Biochemist: Which surface of the target does this binder cover? The target is a GIY-YIG domain-containing protein from Bacillota, and its partner is a 63-residue minibinder.

Target: MRIFFFLGASGLFYVYIVECKDGTLYTGWTVDIEKRLTAHNRGKGAKYTRSRFPVVLKYLEQVASKPEAFQREYSIKQLTREQKYQLIAQSKSDQLT

Starting binder: QKSDYEIMFEFLESLAERGFTVEQAKEEIKIMLRDAGFKQGFTVKELVETFENIAEEVAEENQ

Modelled complex:
Amino acid sequence: MRIFFFLGASGLFYVYIVECKDGTLYTGWTVDIEKRLTAHNRGKGAKYTRSRFPVVLKYLEQVASKPEAFQREYSIKQLTREQKYQLIAQSKSDQLT
Amino acid sequence: QKSDYEIMFEFLESLAERGFTVEQAKEEIKIMLRDAGFKQGFTVKELVETFENIAEEVAEENQ
């Protein structure tokens, strides 16, 4: 069995929802959620959040690849605000650890 | 075989790696959507947001 660069690195990819200062929700993805949240809260995150920080993490999901992160992010962005809060409620009951 | 999502992600990632501005990327996204015939119903607005996320992730890595 070859293992030379065949197994993916432990590349962890995250899809997340934050609640912004103005009460709106922002969906994104990242490889490092702590670093990404810090950037948002320094006003150096996404264009949307730069005028709406601080943000609070409401939802976090781990996925296996960048294309899957994109697909999941895109799907979540299609949801209504109420549907996004349903996702948030489910994630709190499951403990993300 | 690549999915519509994988094709689109690779396209957006290429724009970000090439240093496109948001406005330049928006134009390229519009052209891509007109020409490519994706089965997935992508919107320009949401793809621009995805491009911004990719660009911000790259900037964050260069701290």
């Amino acid at each position: 069995m070859r293992i030379f660069f065949f197994l993916g690195a432990s590349g962890l990819f995250y899809v997340y929802i934050v609640e912004c200062k103005d009460g709106t929700l922002y969906t994104g993805w990242t490889v490092d959620i702590e670093k990404r949240l810090t950037a948002h809260n320094r006003g150096k995150g996404a264009k949307y959040t730069r005028s709406r920080f601080p943000v609070v993490l409401k939802y976090l999901e781990q996925v296996a690849s960048k294309p899957e992160a994109f697909q999941r992010e895109y799907s979540i962005k299609q949801l209504t605000r109420e549907q996004k809060y349903q996702l948030i409620a489910q994630s709190k009951s499951d403990q993300l650890t | 075989q690549k999915s519509d999502y994988e094709i689109m992600f690779e396209f957006l990632e290429s724009l970000a790696e090439r240093g496109f501005t948001v406005e330049q990327a928006k134009e390229e996204i519009k052209i891509m959507l007109r020409d490519a015939g994706f089965k997935q119903g992508f919107t320009v607005k949401e793809l621009v947001e995805t491009f911004e996320n990719i660009a911000e992730e790259v900037a964050e890595e260069n701290q």

Structural biologist: It covers a target helix bearing Lys66, Phe70, Tyr74 and Lys77, a strand with Trp29 and Thr30, and a patch around Arg36 and Ala46. The binder uses its first and third helices and the loop preceding the third. All structures and outcomes here are computed, not measured. Each step mutates the best design so far, the template.

Biochemist: Does Q40L+E49K strengthen or weaken the complex?

Structural biologist: It weakens the predicted complex greatly. Binder loop residue Gln40 only grazes target Tyr74, while Glu49, in helix 3, forms a salt bridge with target Lys77. The variant has no reliable pose. Facing lysines may repel, but the two mutations cannot be judged separately.

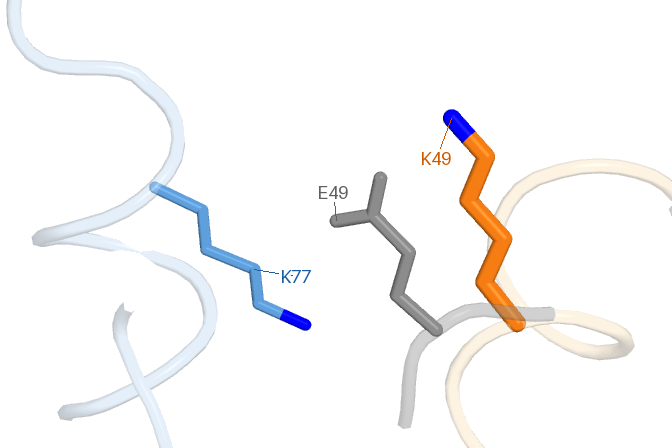
E49K beside target Lys77, with the old side chain gray, the new one orange and the target blue. Dashes in these pictures mark polar contacts in a single prediction; the description keeps to bonds found in a majority of the models.

Biochemist: Is E56L an improvement or a regression?

Structural biologist: A large improvement in predicted binding, so it becomes the template. In helix 3, Glu56 rests against target Ala46, whereas leucine lies against Arg36, whose long hydrocarbon stem probably suits it. Binder Glu52 also gains contacts with target Ala46 and Lys47, although helix 1 loses some packing.

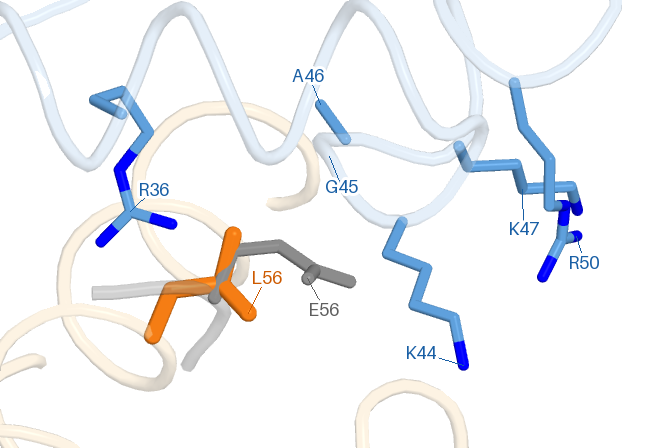
E56L among target Arg36, Gly45, Ala46 and Lys47.

Biochemist: After E52Y, does the binder hold on more or less avidly?

Structural biologist: Far less avidly, the prediction suggests. Glu52, in helix 3, touches target Ala46 and Lys47 and hydrogen-bonds to the Lys47 backbone. With tyrosine, no dependable placement emerges. The bulky ring presumably cannot reproduce that bond.

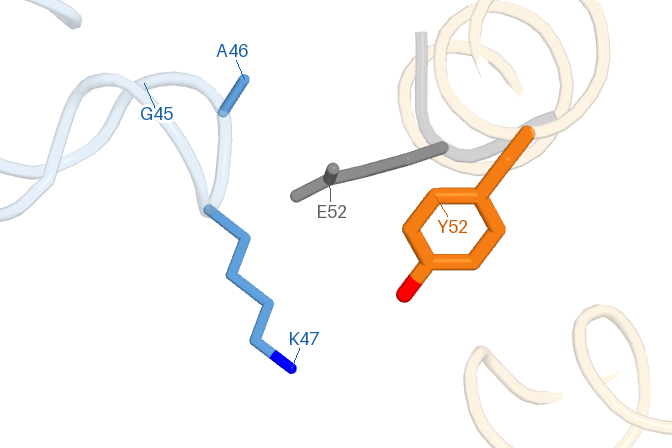
E52Y laid onto the template's pose, near target Gly45, Ala46 and Lys47.

Biochemist: How does F9E fare against the template?

Structural biologist: Much worse in the model. Phe9, in helix 1, sits against target Lys66, Pro67 and Phe70. Glutamate touches the same residues, so contacts alone do not explain the drop. Burying a charge against proline and an aromatic ring probably costs too much in lost hydration.

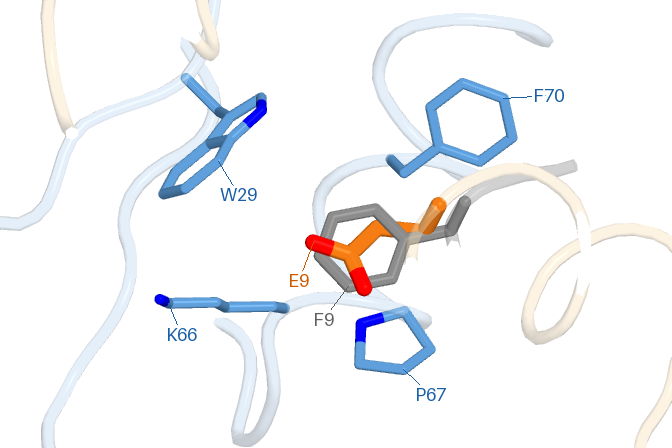
F9E with target Trp29, Lys66, Pro67 and Phe70.

Biochemist: Tell me what E46F does to affinity.

Structural biologist: It lowers the predicted affinity. Glu46, in helix 3, hydrogen-bonds to target Tyr74 and Gln78. Phenylalanine offers only packing, against Phe70, Tyr74 and Lys77, while binder Thr43 and Leu47 lose their hold on Tyr74. The ring may crowd its neighbours out of position.

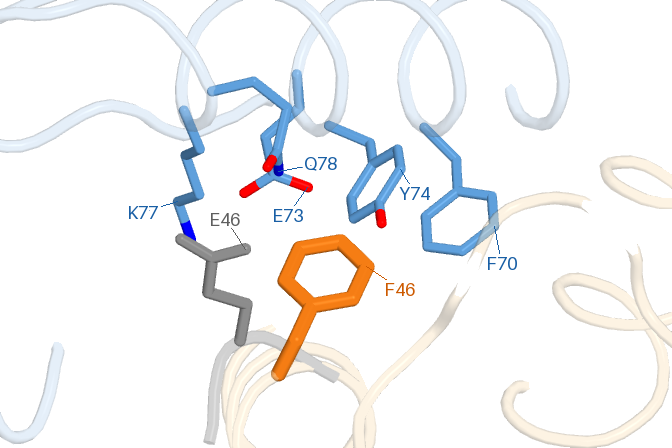
E46F with target Phe70, Tyr74, Lys77 and Gln78.

Biochemist: What happens to affinity when E52N is introduced?

Structural biologist: Computed affinity falls sharply. Asparagine loses glutamate's contacts with target Ala46 and Lys47 and finds no lasting substitute. Polarity alone seems insufficient: the backbone bond may need glutamate's reach, its charge or both.

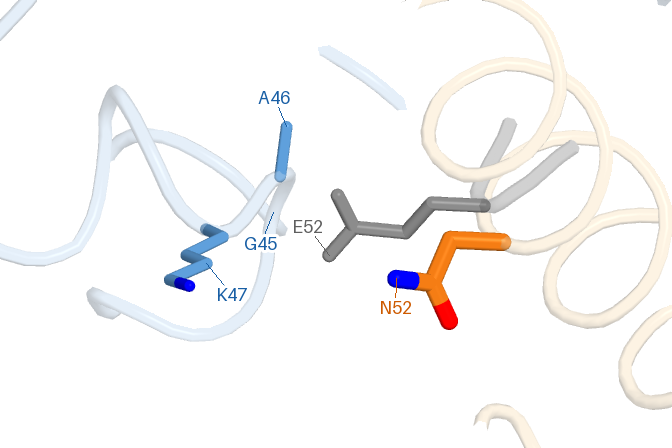
E52N near target Gly45, Ala46 and Lys47.

Biochemist: Does M8Y make the complex stronger or weaker?

Structural biologist: Much weaker, as modelled. Met8, in helix 1, nestles against target Phe70, which tyrosine only brushes. Binder Leu12 and Leu47 lose that ring too. Flexible methionine probably fits this hydrophobic cluster in a way that rigid tyrosine cannot.

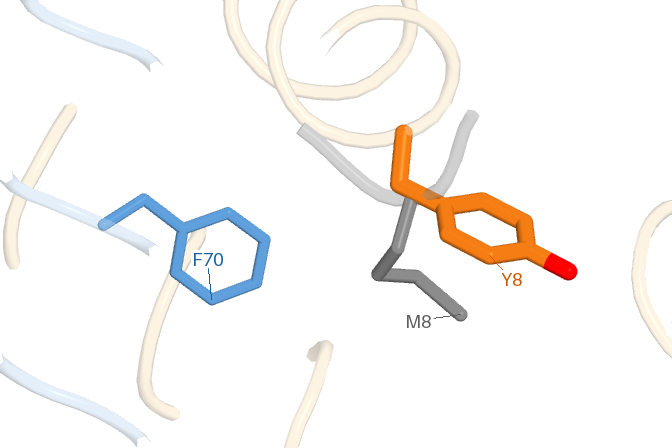
M8Y beside target Phe70.

Biochemist: For binding, is M8R a gain or a regression?

Structural biologist: A large predicted regression. Methionine's packing against target Phe70 gives way to a complex too uncertain to describe. Arginine is flexible too, but its charged tip likely suits a nonpolar cluster poorly.

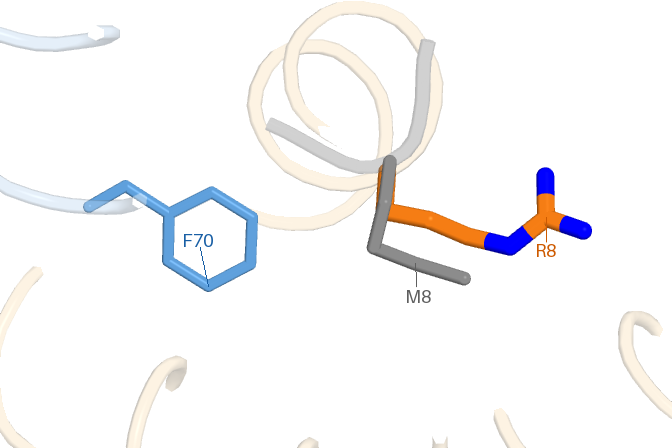
M8R beside target Phe70.

Biochemist: With N53Q, is binding more or less avid?

Structural biologist: Less avid, by prediction. Asn53, in helix 3, leans on target Trp29 and hydrogen-bonds to its backbone. Glutamine bonds to target Tyr26, Trp29 and Glu73, but binder Leu12 leaves target Phe70 and binder Leu47 leaves Tyr74. The longer side chain may buy those bonds by shifting the binder.

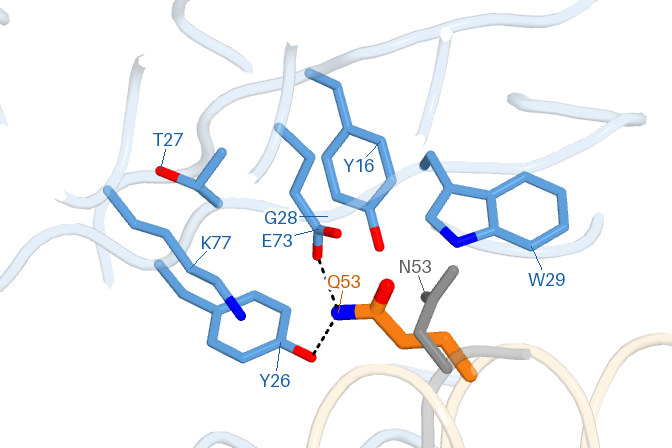
N53Q among target Tyr26, Gly28, Trp29 and Glu73.

Biochemist: Briefly, how does F9L+F42W fare?

Structural biologist: It is predicted to fare worse. Binder Leu9 keeps target Lys66 and Pro67 but misses Phe70. In the binder's loop, Trp42 adds Phe70 to the Tyr74 contact that Phe42 makes, while hydrogen bonds from binder Thr43 and Glu46 to Tyr74 disappear. Either the smaller leucine or the larger tryptophan could be responsible.

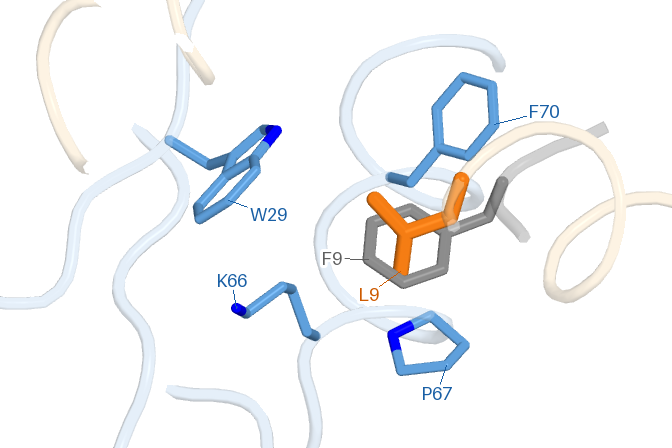
F9L with target Trp29, Lys66, Pro67 and Phe70.

Biochemist: Tell me how N53I affects affinity.

Structural biologist: It lowers the computed affinity. Isoleucine touches target Trp29 and Glu73, but its side chain cannot make asparagine's bond to the Trp29 backbone. Taken with glutamine, this suggests that the strand prefers a short polar partner.

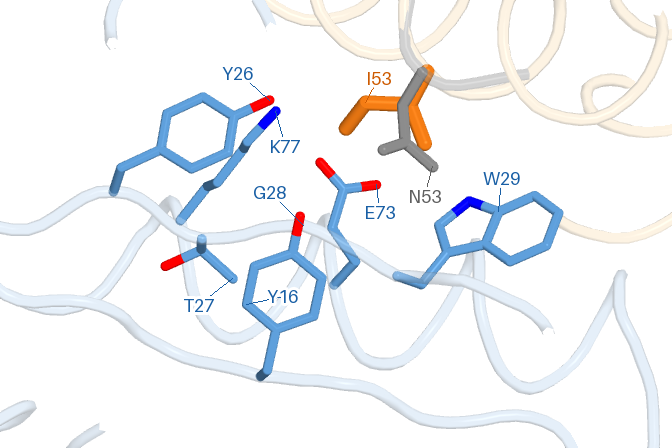
N53I among target Tyr26, Gly28, Trp29 and Glu73.

Biochemist: What happens to affinity with E57Y?

Structural biologist: Predicted affinity holds about steady, so the template stays. Glu57, in helix 3, touches target Trp29, hydrogen-bonds to Thr30 and the Val31 backbone, and pairs with Arg36. Tyrosine instead lies against Trp29, Val31 and Lys66, and binder Glu61 loses its salt bridge to that lysine. New packing may roughly offset the lost polar bonds.

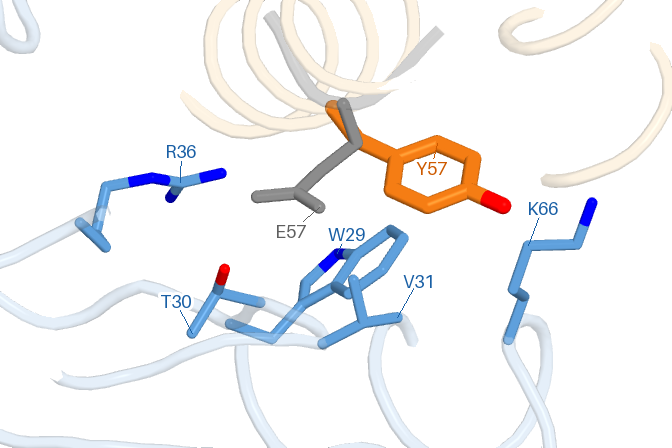
E57Y with target Trp29, Thr30, Val31, Arg36 and Lys66.

Biochemist: Does E52T strengthen or weaken the complex?

Structural biologist: It weakens the modelled complex severely, leaving no trustworthy pose. Short, branched threonine probably cannot reach the target Lys47 backbone as glutamate does, consistent with the asparagine result.

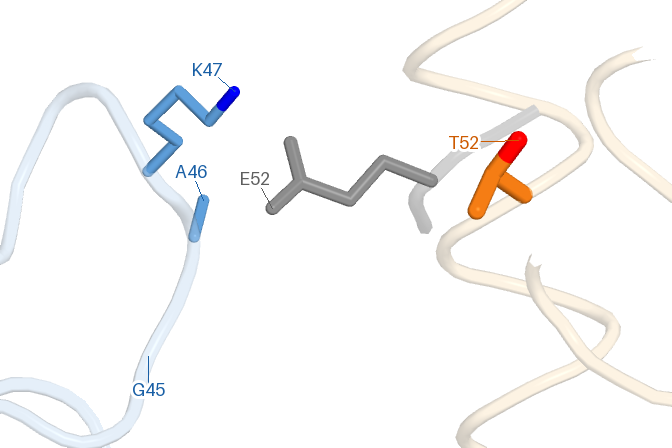
E52T near target Gly45, Ala46 and Lys47.

Biochemist: Is E60K an improvement or a regression over the template?

Structural biologist: A large regression in predicted binding. Glu60, late in helix 3, touches target Lys35 and forms a salt bridge with Arg36. Lysine keeps the Lys35 contact and bonds to its backbone, but loses the bridge. Another positive charge is likely unwelcome at this basic patch.

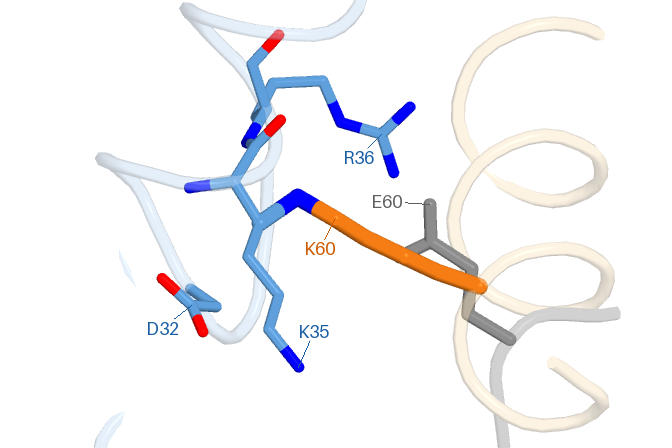
E60K with target Asp32, Lys35 and Arg36.

Biochemist: After E57N, does it bind more or less avidly?

Structural biologist: More avidly, the model indicates, and the mutation joins E56L in the template. Asparagine gives up glutamate's bonds to target Thr30 and Val31, hydrogen-bonds to the Trp29 backbone, and holds Arg36 by a hydrogen bond in place of a salt bridge. An amide both donates and accepts, which may suit this strand.

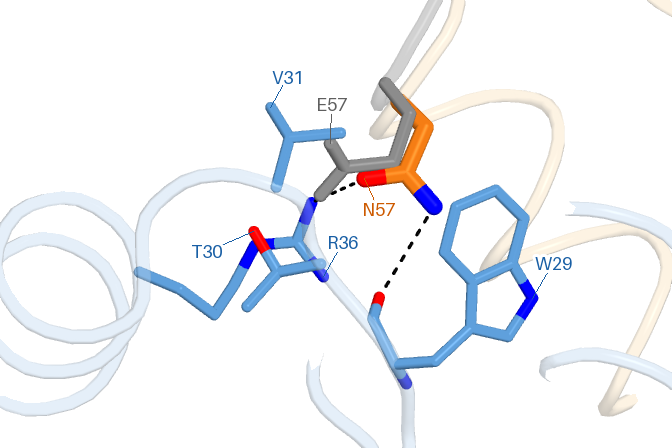
E57N with target Trp29, Thr30, Val31 and Arg36.

Biochemist: How does L47Y fare against that template?

Structural biologist: Far worse, as computed. Leu47, in helix 3, contacts target Phe70 and Tyr74. Tyrosine holds neither steadily, and binder Met8 and Leu12 also lose Phe70. The larger ring seems to disrupt the whole cluster.

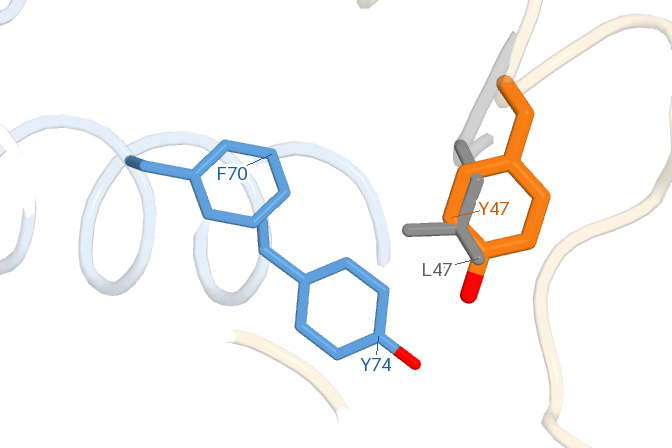
L47Y beside target Phe70 and Tyr74.

Biochemist: Tell me what E46L+T50S does to affinity.

Structural biologist: It raises the predicted affinity, and both helix 3 mutations are kept. In this template Glu46 merely rests on target Tyr74, while leucine reaches Lys77 as well. Binder Thr50 touches target Phe70, Glu73 and Lys77; serine keeps Phe70 and hydrogen-bonds to Glu73. Leucine may supply nonpolar contact without phenylalanine's bulk, but neither mutation can be credited alone.

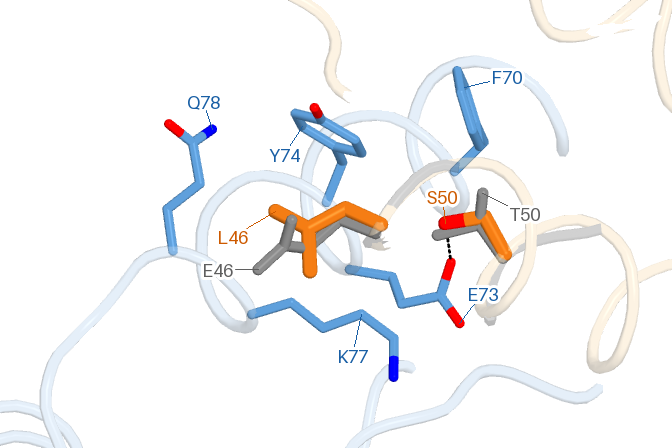
E46L+T50S with target Phe70, Glu73, Tyr74 and Lys77.

Biochemist: Which design is best overall?

Structural biologist: The one carrying E46L+T50S+E56L+E57N. It is predicted to bind far better than the start, with a confidently modelled interface.

Its sequence: QKSDYEIMFEFLESLAERGFTVEQAKEEIKIMLRDAGFKQGFTVKLLVESFENIALNVAEENQ

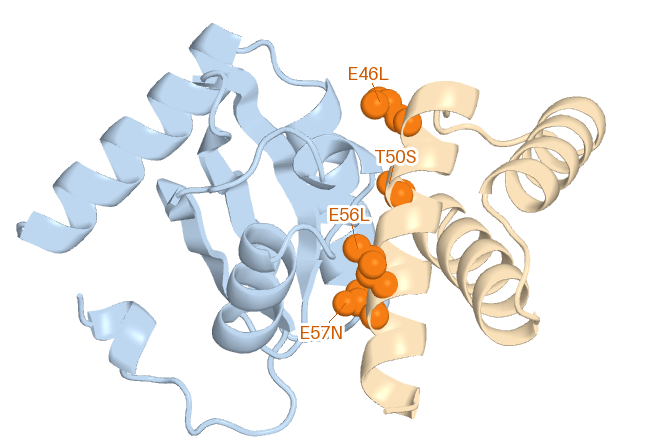
The whole final complex, with the target pale blue, the binder pale orange and the side chains of E46L+T50S+E56L+E57N as orange spheres.

Biochemist: So what does this target want from a binder?

Structural biologist: The predictions favor a closely fitted hydrophobic cover for target Phe70 and Tyr74, built from binder Tyr5, Met8, Phe9, Leu12, Phe42 and Leu47. Along helix 3 they favor Leu46 together with Ser50, leucine at 56 against target Arg36, and short amides at 53 and 57 for the target Trp29 backbone. Binder Glu52 is preferred at the target Lys47 backbone and binder Glu60 opposite Arg36, while glutamates 13, 49 and 61 pair with target lysines.

They disfavor tyrosine at binder positions 8 and 47, phenylalanine at 46, and charges such as Arg8 or Glu9 in the cluster. They also argue against replacing Glu52 or Asn53, and against lysine at 60 and possibly 49. Throughout, a new contact needs weighing against what the neighbouring residues lose.